Q: The target is a DUF2577 family protein from Bacillales, possibly just one domain of it. The site mixes charged, polar and greasy side chains, so a nanobody has to cover the greasy ones without stranding the charges.

Target: MSSDNITELAKLFKERDNPFQLGIQKGEIISVNPLEIRLSEAVILKSKHLTLSYTFSLLDKQPGQKVILIPTTSHQHYFVIDRVG

Starting nanobody: QVQLQESGGGLVQPGGSLRLSCTASESIFGLNGMGWYRQISGKERELVARIPTIGGGTDYSDSVKGRFTITRDNTKNTVYLQMNSLKRGDTAVYYCNADRLREDSVEDIWGQGTQVTVSS

Structure prediction before any mutation:
Amino acid sequence: MSSDNITELAKLFKERDNPFQLGIQKGEIISVNPLEIRLSEAVILKSKHLTLSYTFSLLDKQPGQKVILIPTTSHQHYFVIDRVG
Amino acid sequence: QVQLQESGGGLVQPGGSLRLSCTASESIFGLNGMGWYRQISGKERELVARIPTIGGGTDYSDSVKGRFTITRDNTKNTVYLQMNSLKRGDTAVYYCNADRLREDSVEDIWGQGTQVTVSS
Repeated sequence: MSSDNITELAKLFKERDNPFQLGIQKGEIISVNPLEIRLSEAVILKSKHLTLSYTFSLLDKQPGQKVILIPTTSHQHYFVIDRVG
Repeated sequence: QVQLQESGGGLVQPGGSLRLSCTASESIFGLNGMGWYRQISGKERELVARIPTIGGGTDYSDSVKGRFTITRDNTKNTVYLQMNSLKRGDTAVYYCNADRLREDSVEDIWGQGTQVTVSS
């Protein structure tokens, strides 16, 4: 994506009052086999809730690591994009 | 509250077929997915087949792969389990399940169960 395209996308997101409403969230790995990711105190995402990016699927995962999550509109499914650096 | 209505169970001979249906009382687009579990007498409930509402693929237990097929009709909020080449070991109570993520909880929703009996 060129820098001009990124700038246009950023303008669209700026029109919203709360960047959190863009759907990007953080989670924490609490189990690896099976994979479980804590979204909040009360909500633990399990493998049925998750689709992993190719990059994340190959990483050596450990409990305690933070991850970047993007939900579907219904918030019934989450894509795990990468670890938080 | 979301309710699940199951139908299609019964008695069938080995090698026969049955089709189970499960209809959600609300739109399936508010659910993570739907599927079927079974409880063989004396055992814990086990996954049979699951179909997600969005993304992912269908998931089958190894014991039913190639014989059972789960499908979904989004306009009817209904999932179907086509059960072919039935064996006596498939005798169980089959439960429809749906799950839903809430802001502060995870909700599992279960049907009443329908008996499938494979016997000569």

Where does the binder sit?

A: Every structure and binding outcome here is predicted, not measured. With each chain numbered sequentially, the binder's CDR loops meet the target's helix at K48 and H49, strand residues V43, L45 and Y78, and the loop carrying T72 and Q76.

Q: In the first trial, could N to Q at position 32, R to A at 100 and L to Q at 101 weaken binding?

A: Yes, they likely weaken it. The binder's N32, in CDR1, hydrogen-bonds to target Q76. In CDR3, R100 grazes Q76, while L101 nestles against L45, H49, Q76 and Y78. The variant has no reliable pose, perhaps because polar glutamine suits that partly greasy patch poorly.

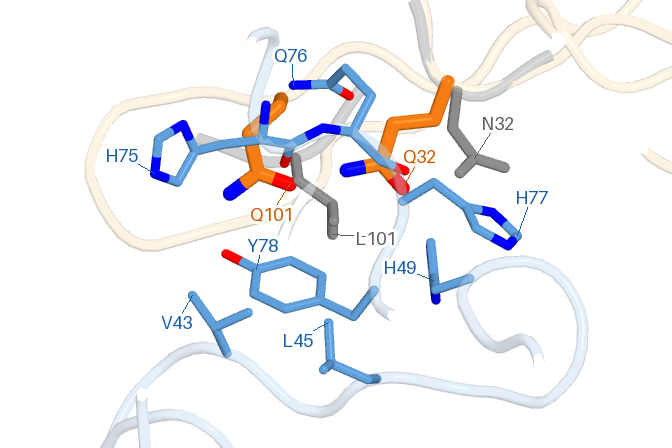
L to Q at 101 and N to Q at 32, overlaid on the earlier pose near target H49, Q76 and Y78, with old side chains gray, new ones orange and the target blue. Throughout, dashed lines are the polar contacts of just the one model drawn; only those that persist from model to model count as bonds in the text.

Q: Would R to W at position 50, G to R at 57 and L to I at 101 improve our hit?

A: Yes, a predicted improvement, and all three carry forward. In CDR2, R50 holds a positive charge beside target K48; tryptophan keeps the contact without the repulsion, which may help. Position 57 makes no steady contact either way, and I101 keeps leucine's partners except L45. No mutation can take sole credit.

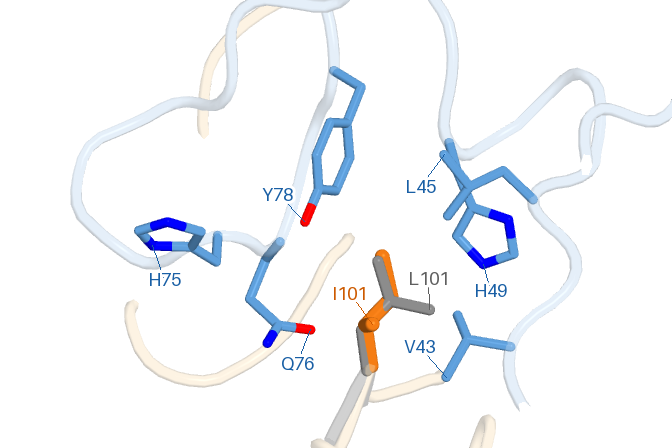
L to I at 101, beside target L45, H49, Q76 and Y78.

Q: What do I to L at position 54, I to L at 101 and D to L at 104 do to affinity?

A: They sharply reduce predicted affinity. Binder I54, in CDR2, only brushes target T72 and H77, and D104, in CDR3, brushes A42 and V43. I101 sits against H49, Q76 and Y78. These contacts don't explain why the pose becomes uncertain.

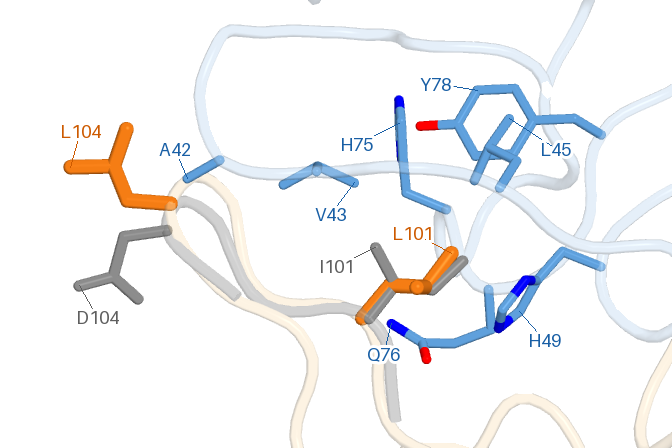
I to L at 101 and D to L at 104, near target A42, V43 and Y78.

Q: Briefly: G to L at position 30, N to G at 32, D to P at 99, and binding?

A: Severely impaired in the prediction, with no dependable pose. In CDR1, G30 skims target Q76, and N32 hydrogen-bonds to the backbone of K48 and Q76. In CDR3, D99 forms a salt bridge with K48 and a hydrogen bond with H49. Proline removes that charge and constrains the loop, a plausible contributor.

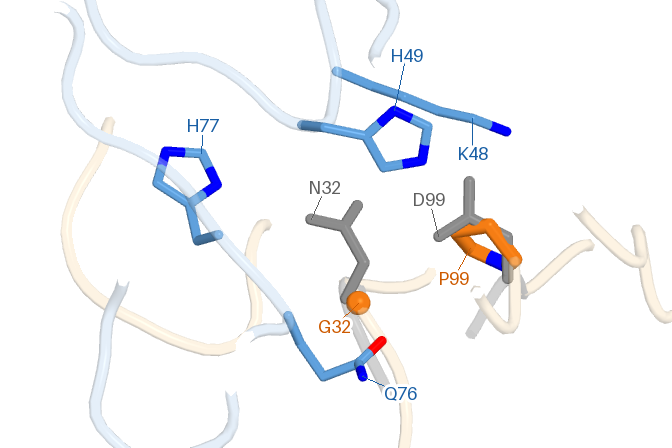
D to P at 99 and N to G at 32, overlaid on the earlier pose near target K48, H49 and Q76.

Q: Hypothetically, would I to L at position 101, E to S at 103 and S to I at 105 make binding worse or better?

A: Worse, as modelled. Along CDR3, I101 is closely engaged, whereas E103 only grazes target S40 and V43, and S105 grazes A42 and V43. Placement becomes uncertain, and the contacts offer no clear reason.

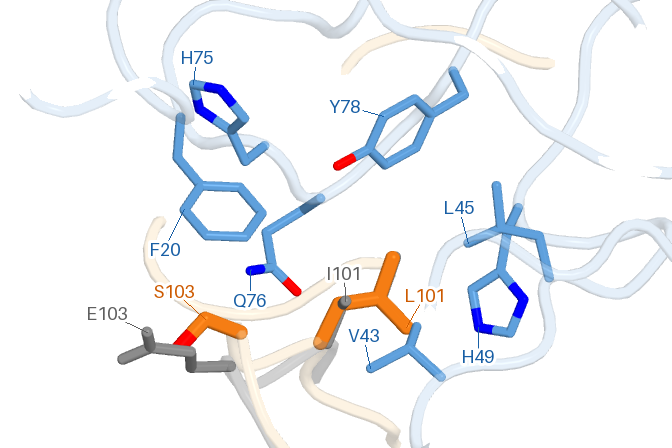
I to L at 101 and E to S at 103, near target F20, V43 and Y78.

Q: Is the combination of D to N at position 99, I to V at 101 and E to D at 103 neutral?

A: No, it is predicted to be highly detrimental, leaving no credible pose. Asparagine cannot keep the salt bridge to target K48, valine offers less surface to H49 and Y78, and aspartate shortens a marginal contact. Even conservative mutations may add up.

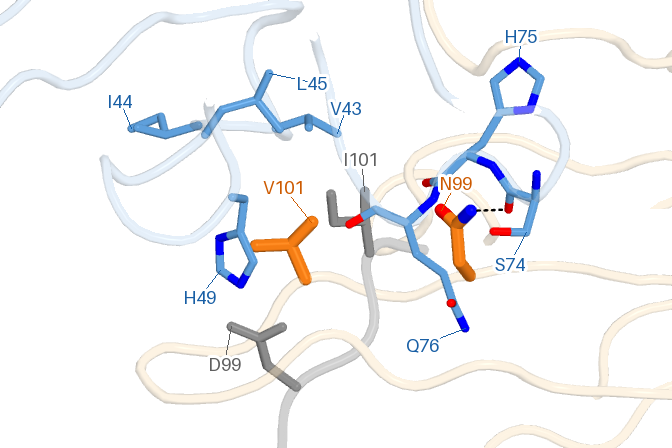
I to V at 101 and D to N at 99, near target L45, H49 and Q76.

Q: Could T to V at position 53 weaken the interaction?

A: Unlikely; it should stay similar. Neither side chain steadily touches the target from this CDR2 position, so the hydroxyl appears dispensable. Binder N32 loses its hydrogen bond to target Q76's backbone at no evident cost. T53 stays.

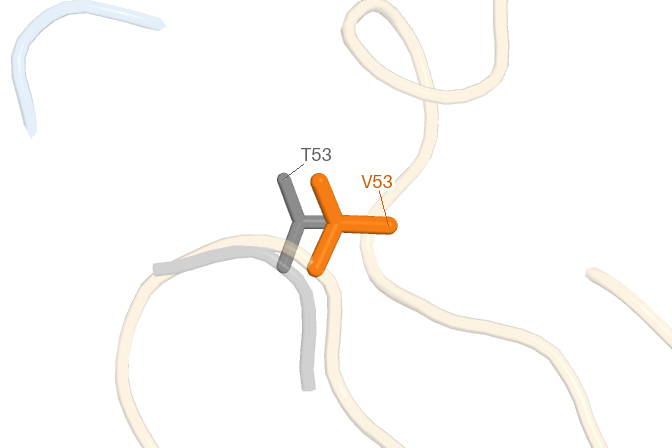
T to V at 53, with no target residue close enough to draw.

Q: Would swapping in L to Q at position 31 improve on the best design so far?

A: Yes, a computed improvement, and it is kept. Both side chains merely brush target Q76 from CDR1. Elsewhere, binder framework Y37 gains a hydrogen bond to K48, while N32 loses its contact with H49 and its bond to Q76's backbone. The benefit may be indirect.

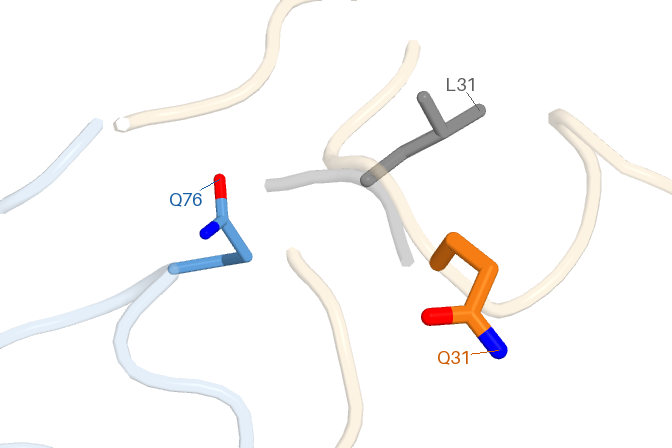
L to Q at 31, beside target Q76.

Q: What happens to affinity with G to L at position 56, R to N at 100 and D to T at 108?

A: It is predicted to fall steeply. Binder G56, in CDR2, lightly touches target T51 and H77; in CDR3, R100 skims Q76 and D108 skims K48. Crowding at 56 or lost charge near K48 could explain why no convincing pose remains.

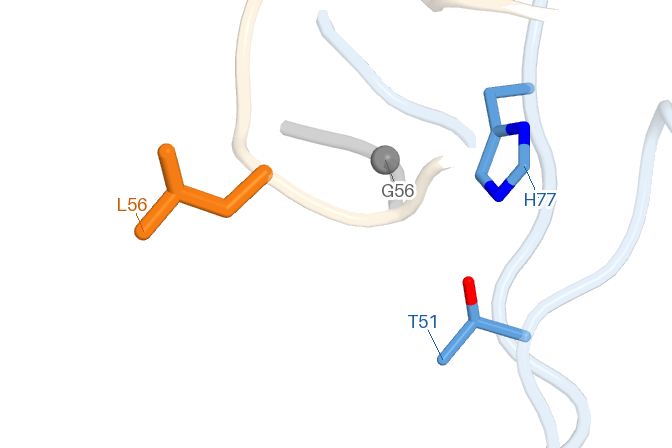
G to L at 56, overlaid on the earlier pose near target T51 and H77.

Q: In short: W to R at position 50, G to S at 56, D to E at 108, and binding?

A: Badly impaired, by prediction, with the pose unresolved. Arginine replaces the ring lying against target K48 and may restore the repulsion. Positions 56 and 108 start with only glancing contacts, but could contribute.

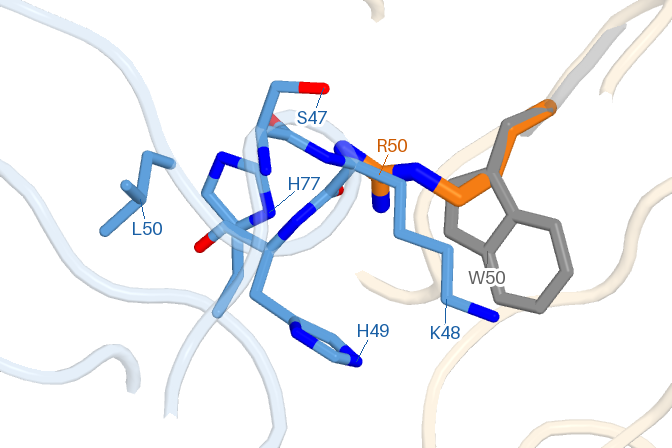
W to R at 50, overlaid on the earlier pose near target S47, K48 and H49.

Q: Would W to R at position 50, D to L at 99 and I to F at 101 bind worse or better?

A: Much worse, as computed, with no trustworthy placement. Target K48 loses both its aromatic neighbor and its salt bridge, and phenylalanine may crowd the space by H49 and Y78. Their separate effects are unknown.

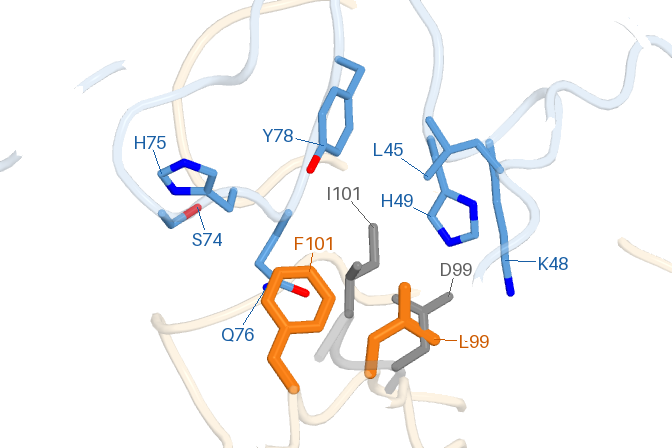
I to F at 101 and D to L at 99, overlaid on the earlier pose near target K48, H49 and Y78.

Q: Is I to L at position 101 neutral by itself?

A: Yes, about neutral in the prediction, so I101 stays. Leucine keeps the contacts with target H49, Q76 and Y78, including the backbone hydrogen bond to Q76, and binder R57 now reaches T51. The similarly sized hydrophobes seem interchangeable here.

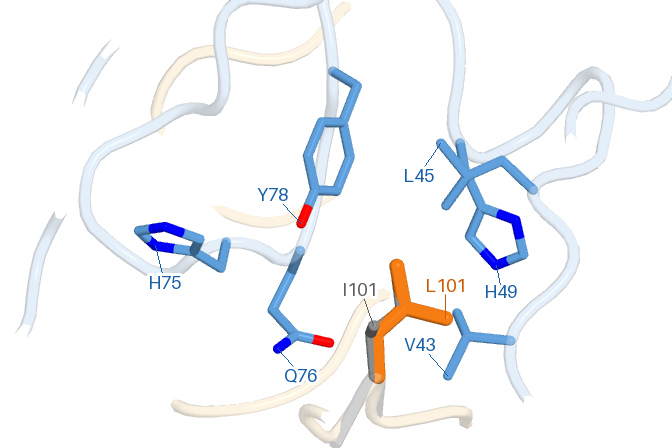
I to L at 101, beside target H49, Q76 and Y78.

Q: Could I to R at position 54, I to Q at 101 and E to T at 103 weaken binding?

A: Yes, likely by a lot. Positions 54 and 103 start with faint contacts, while 101 trades a snug hydrophobe for an amide. As in the first trial, a variant carrying Q101 finds no firm pose, though the other mutations share suspicion.

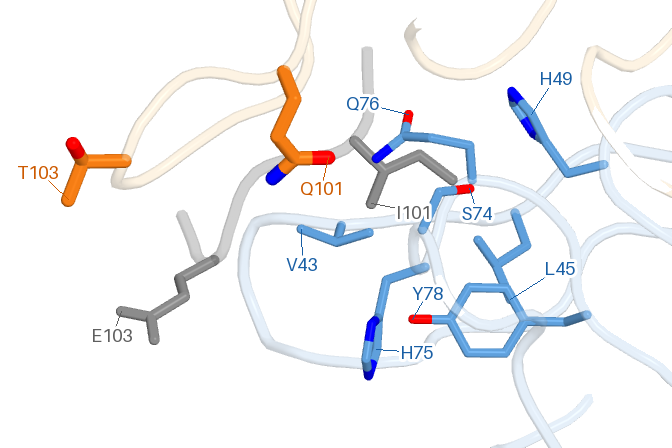
I to Q at 101 and E to T at 103, overlaid on the earlier pose near target V43, H49 and Y78.

Q: Would I to L at position 54 alone improve our hit?

A: No, a lateral change in the prediction, and I54 stays. Either side chain just grazes target T72. With leucine tolerated singly at 54 and 101, the third trial's loss may reflect D to L at 104, or the combination.

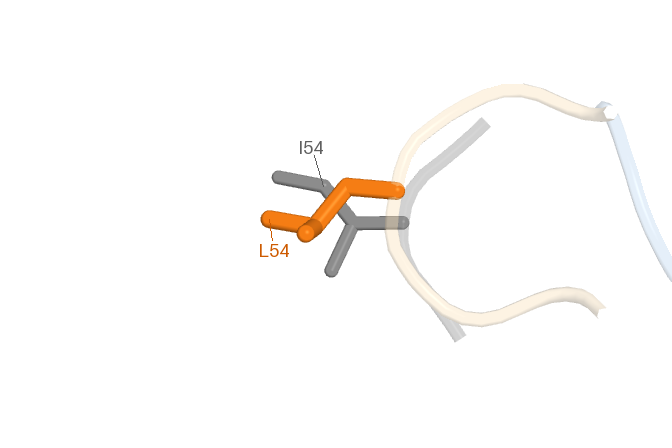
I to L at 54, with no target residue near enough to show.

Q: What do I to G at position 54, D to E at 99 and I to L at 101 do to affinity?

A: They raise predicted affinity, and all are kept. The longer E99 preserves the salt bridge to target K48 and the hydrogen bond to H49. L101 holds H49 and Q76 but loses Y78. G54 skims T72 and S74, perhaps letting CDR2 settle closer: binder T53 gains a backbone hydrogen bond to S74, and R57 bonds to S47's backbone. Framework L47 also meets K48. The credit cannot be divided.

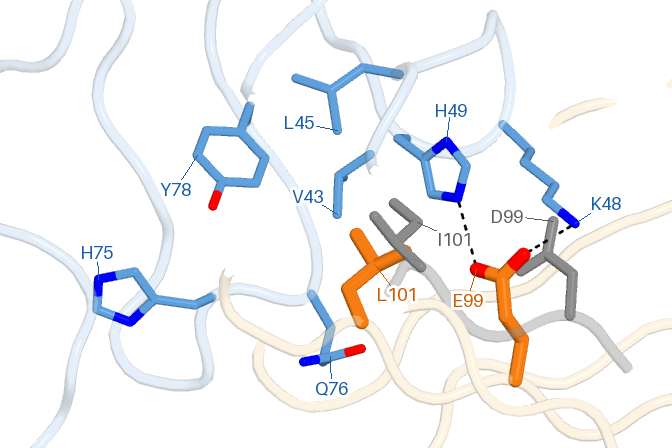
I to L at 101 and D to E at 99, near target K48, H49 and Q76.

Q: Briefly: W to L at position 50, and binding?

A: Greatly impaired in the prediction, so W50 stays. This mutation alone leaves no reliable pose. Leucine is uncharged too, so avoiding repulsion seems insufficient; target K48 probably benefits from the broad aromatic face.

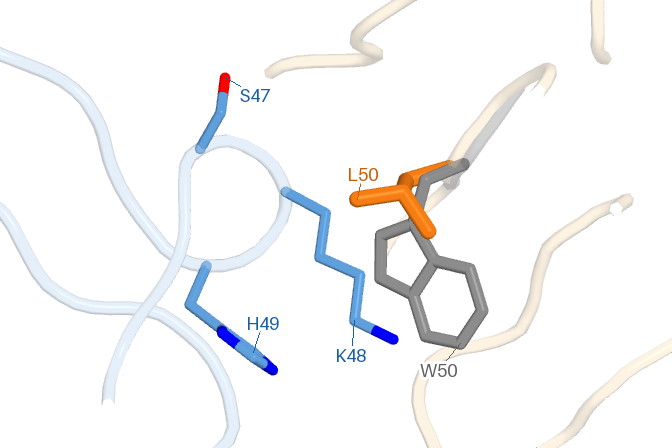
W to L at 50, overlaid on the earlier pose near target S47, K48 and H49.

Q: Which design is best overall?

A: The one from trial 15, carrying Q31, W50, G54, R57 and E99, with L101 restored. It is predicted to bind far better than the start, with moderate confidence in the interface.

Final nanobody: QVQLQESGGGLVQPGGSLRLSCTASESIFGQNGMGWYRQISGKERELVAWIPTGGGRTDYSDSVKGRFTITRDNTKNTVYLQMNSLKRGDTAVYYCNAERLREDSVEDIWGQGTQVTVSS

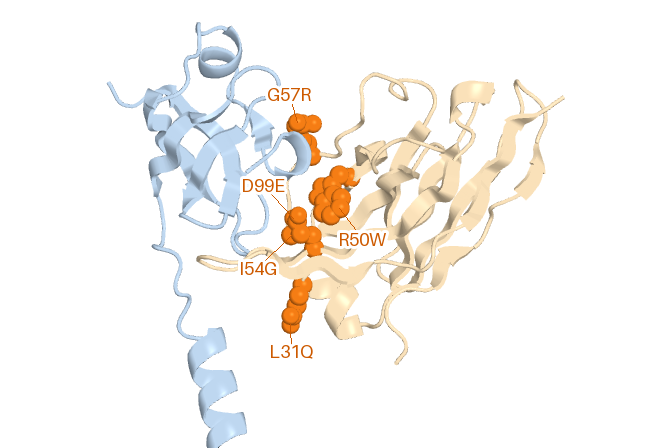
The final complex, with the target pale blue, the binder pale orange and side chains that differ from the start as orange spheres.

Q: What does this target want from a binder?

A: The predictions favor surrounding target K48 with tryptophan at binder position 50, an acid at 99 and a hydrogen bond from Y37. They favor leucine or isoleucine at 101, against target H49 and Q76. Around that core, binder R57 and D59 hydrogen-bond to S47, T53 to S74, and E103 and D104 to S40, while V106 covers V43. Glutamine at 31 helps, and 54 can be small.

They argue against leucine at 50. Arginine there, an uncharged 99 and glutamine at 101 also look unfavorable, though that evidence comes only from combined mutations.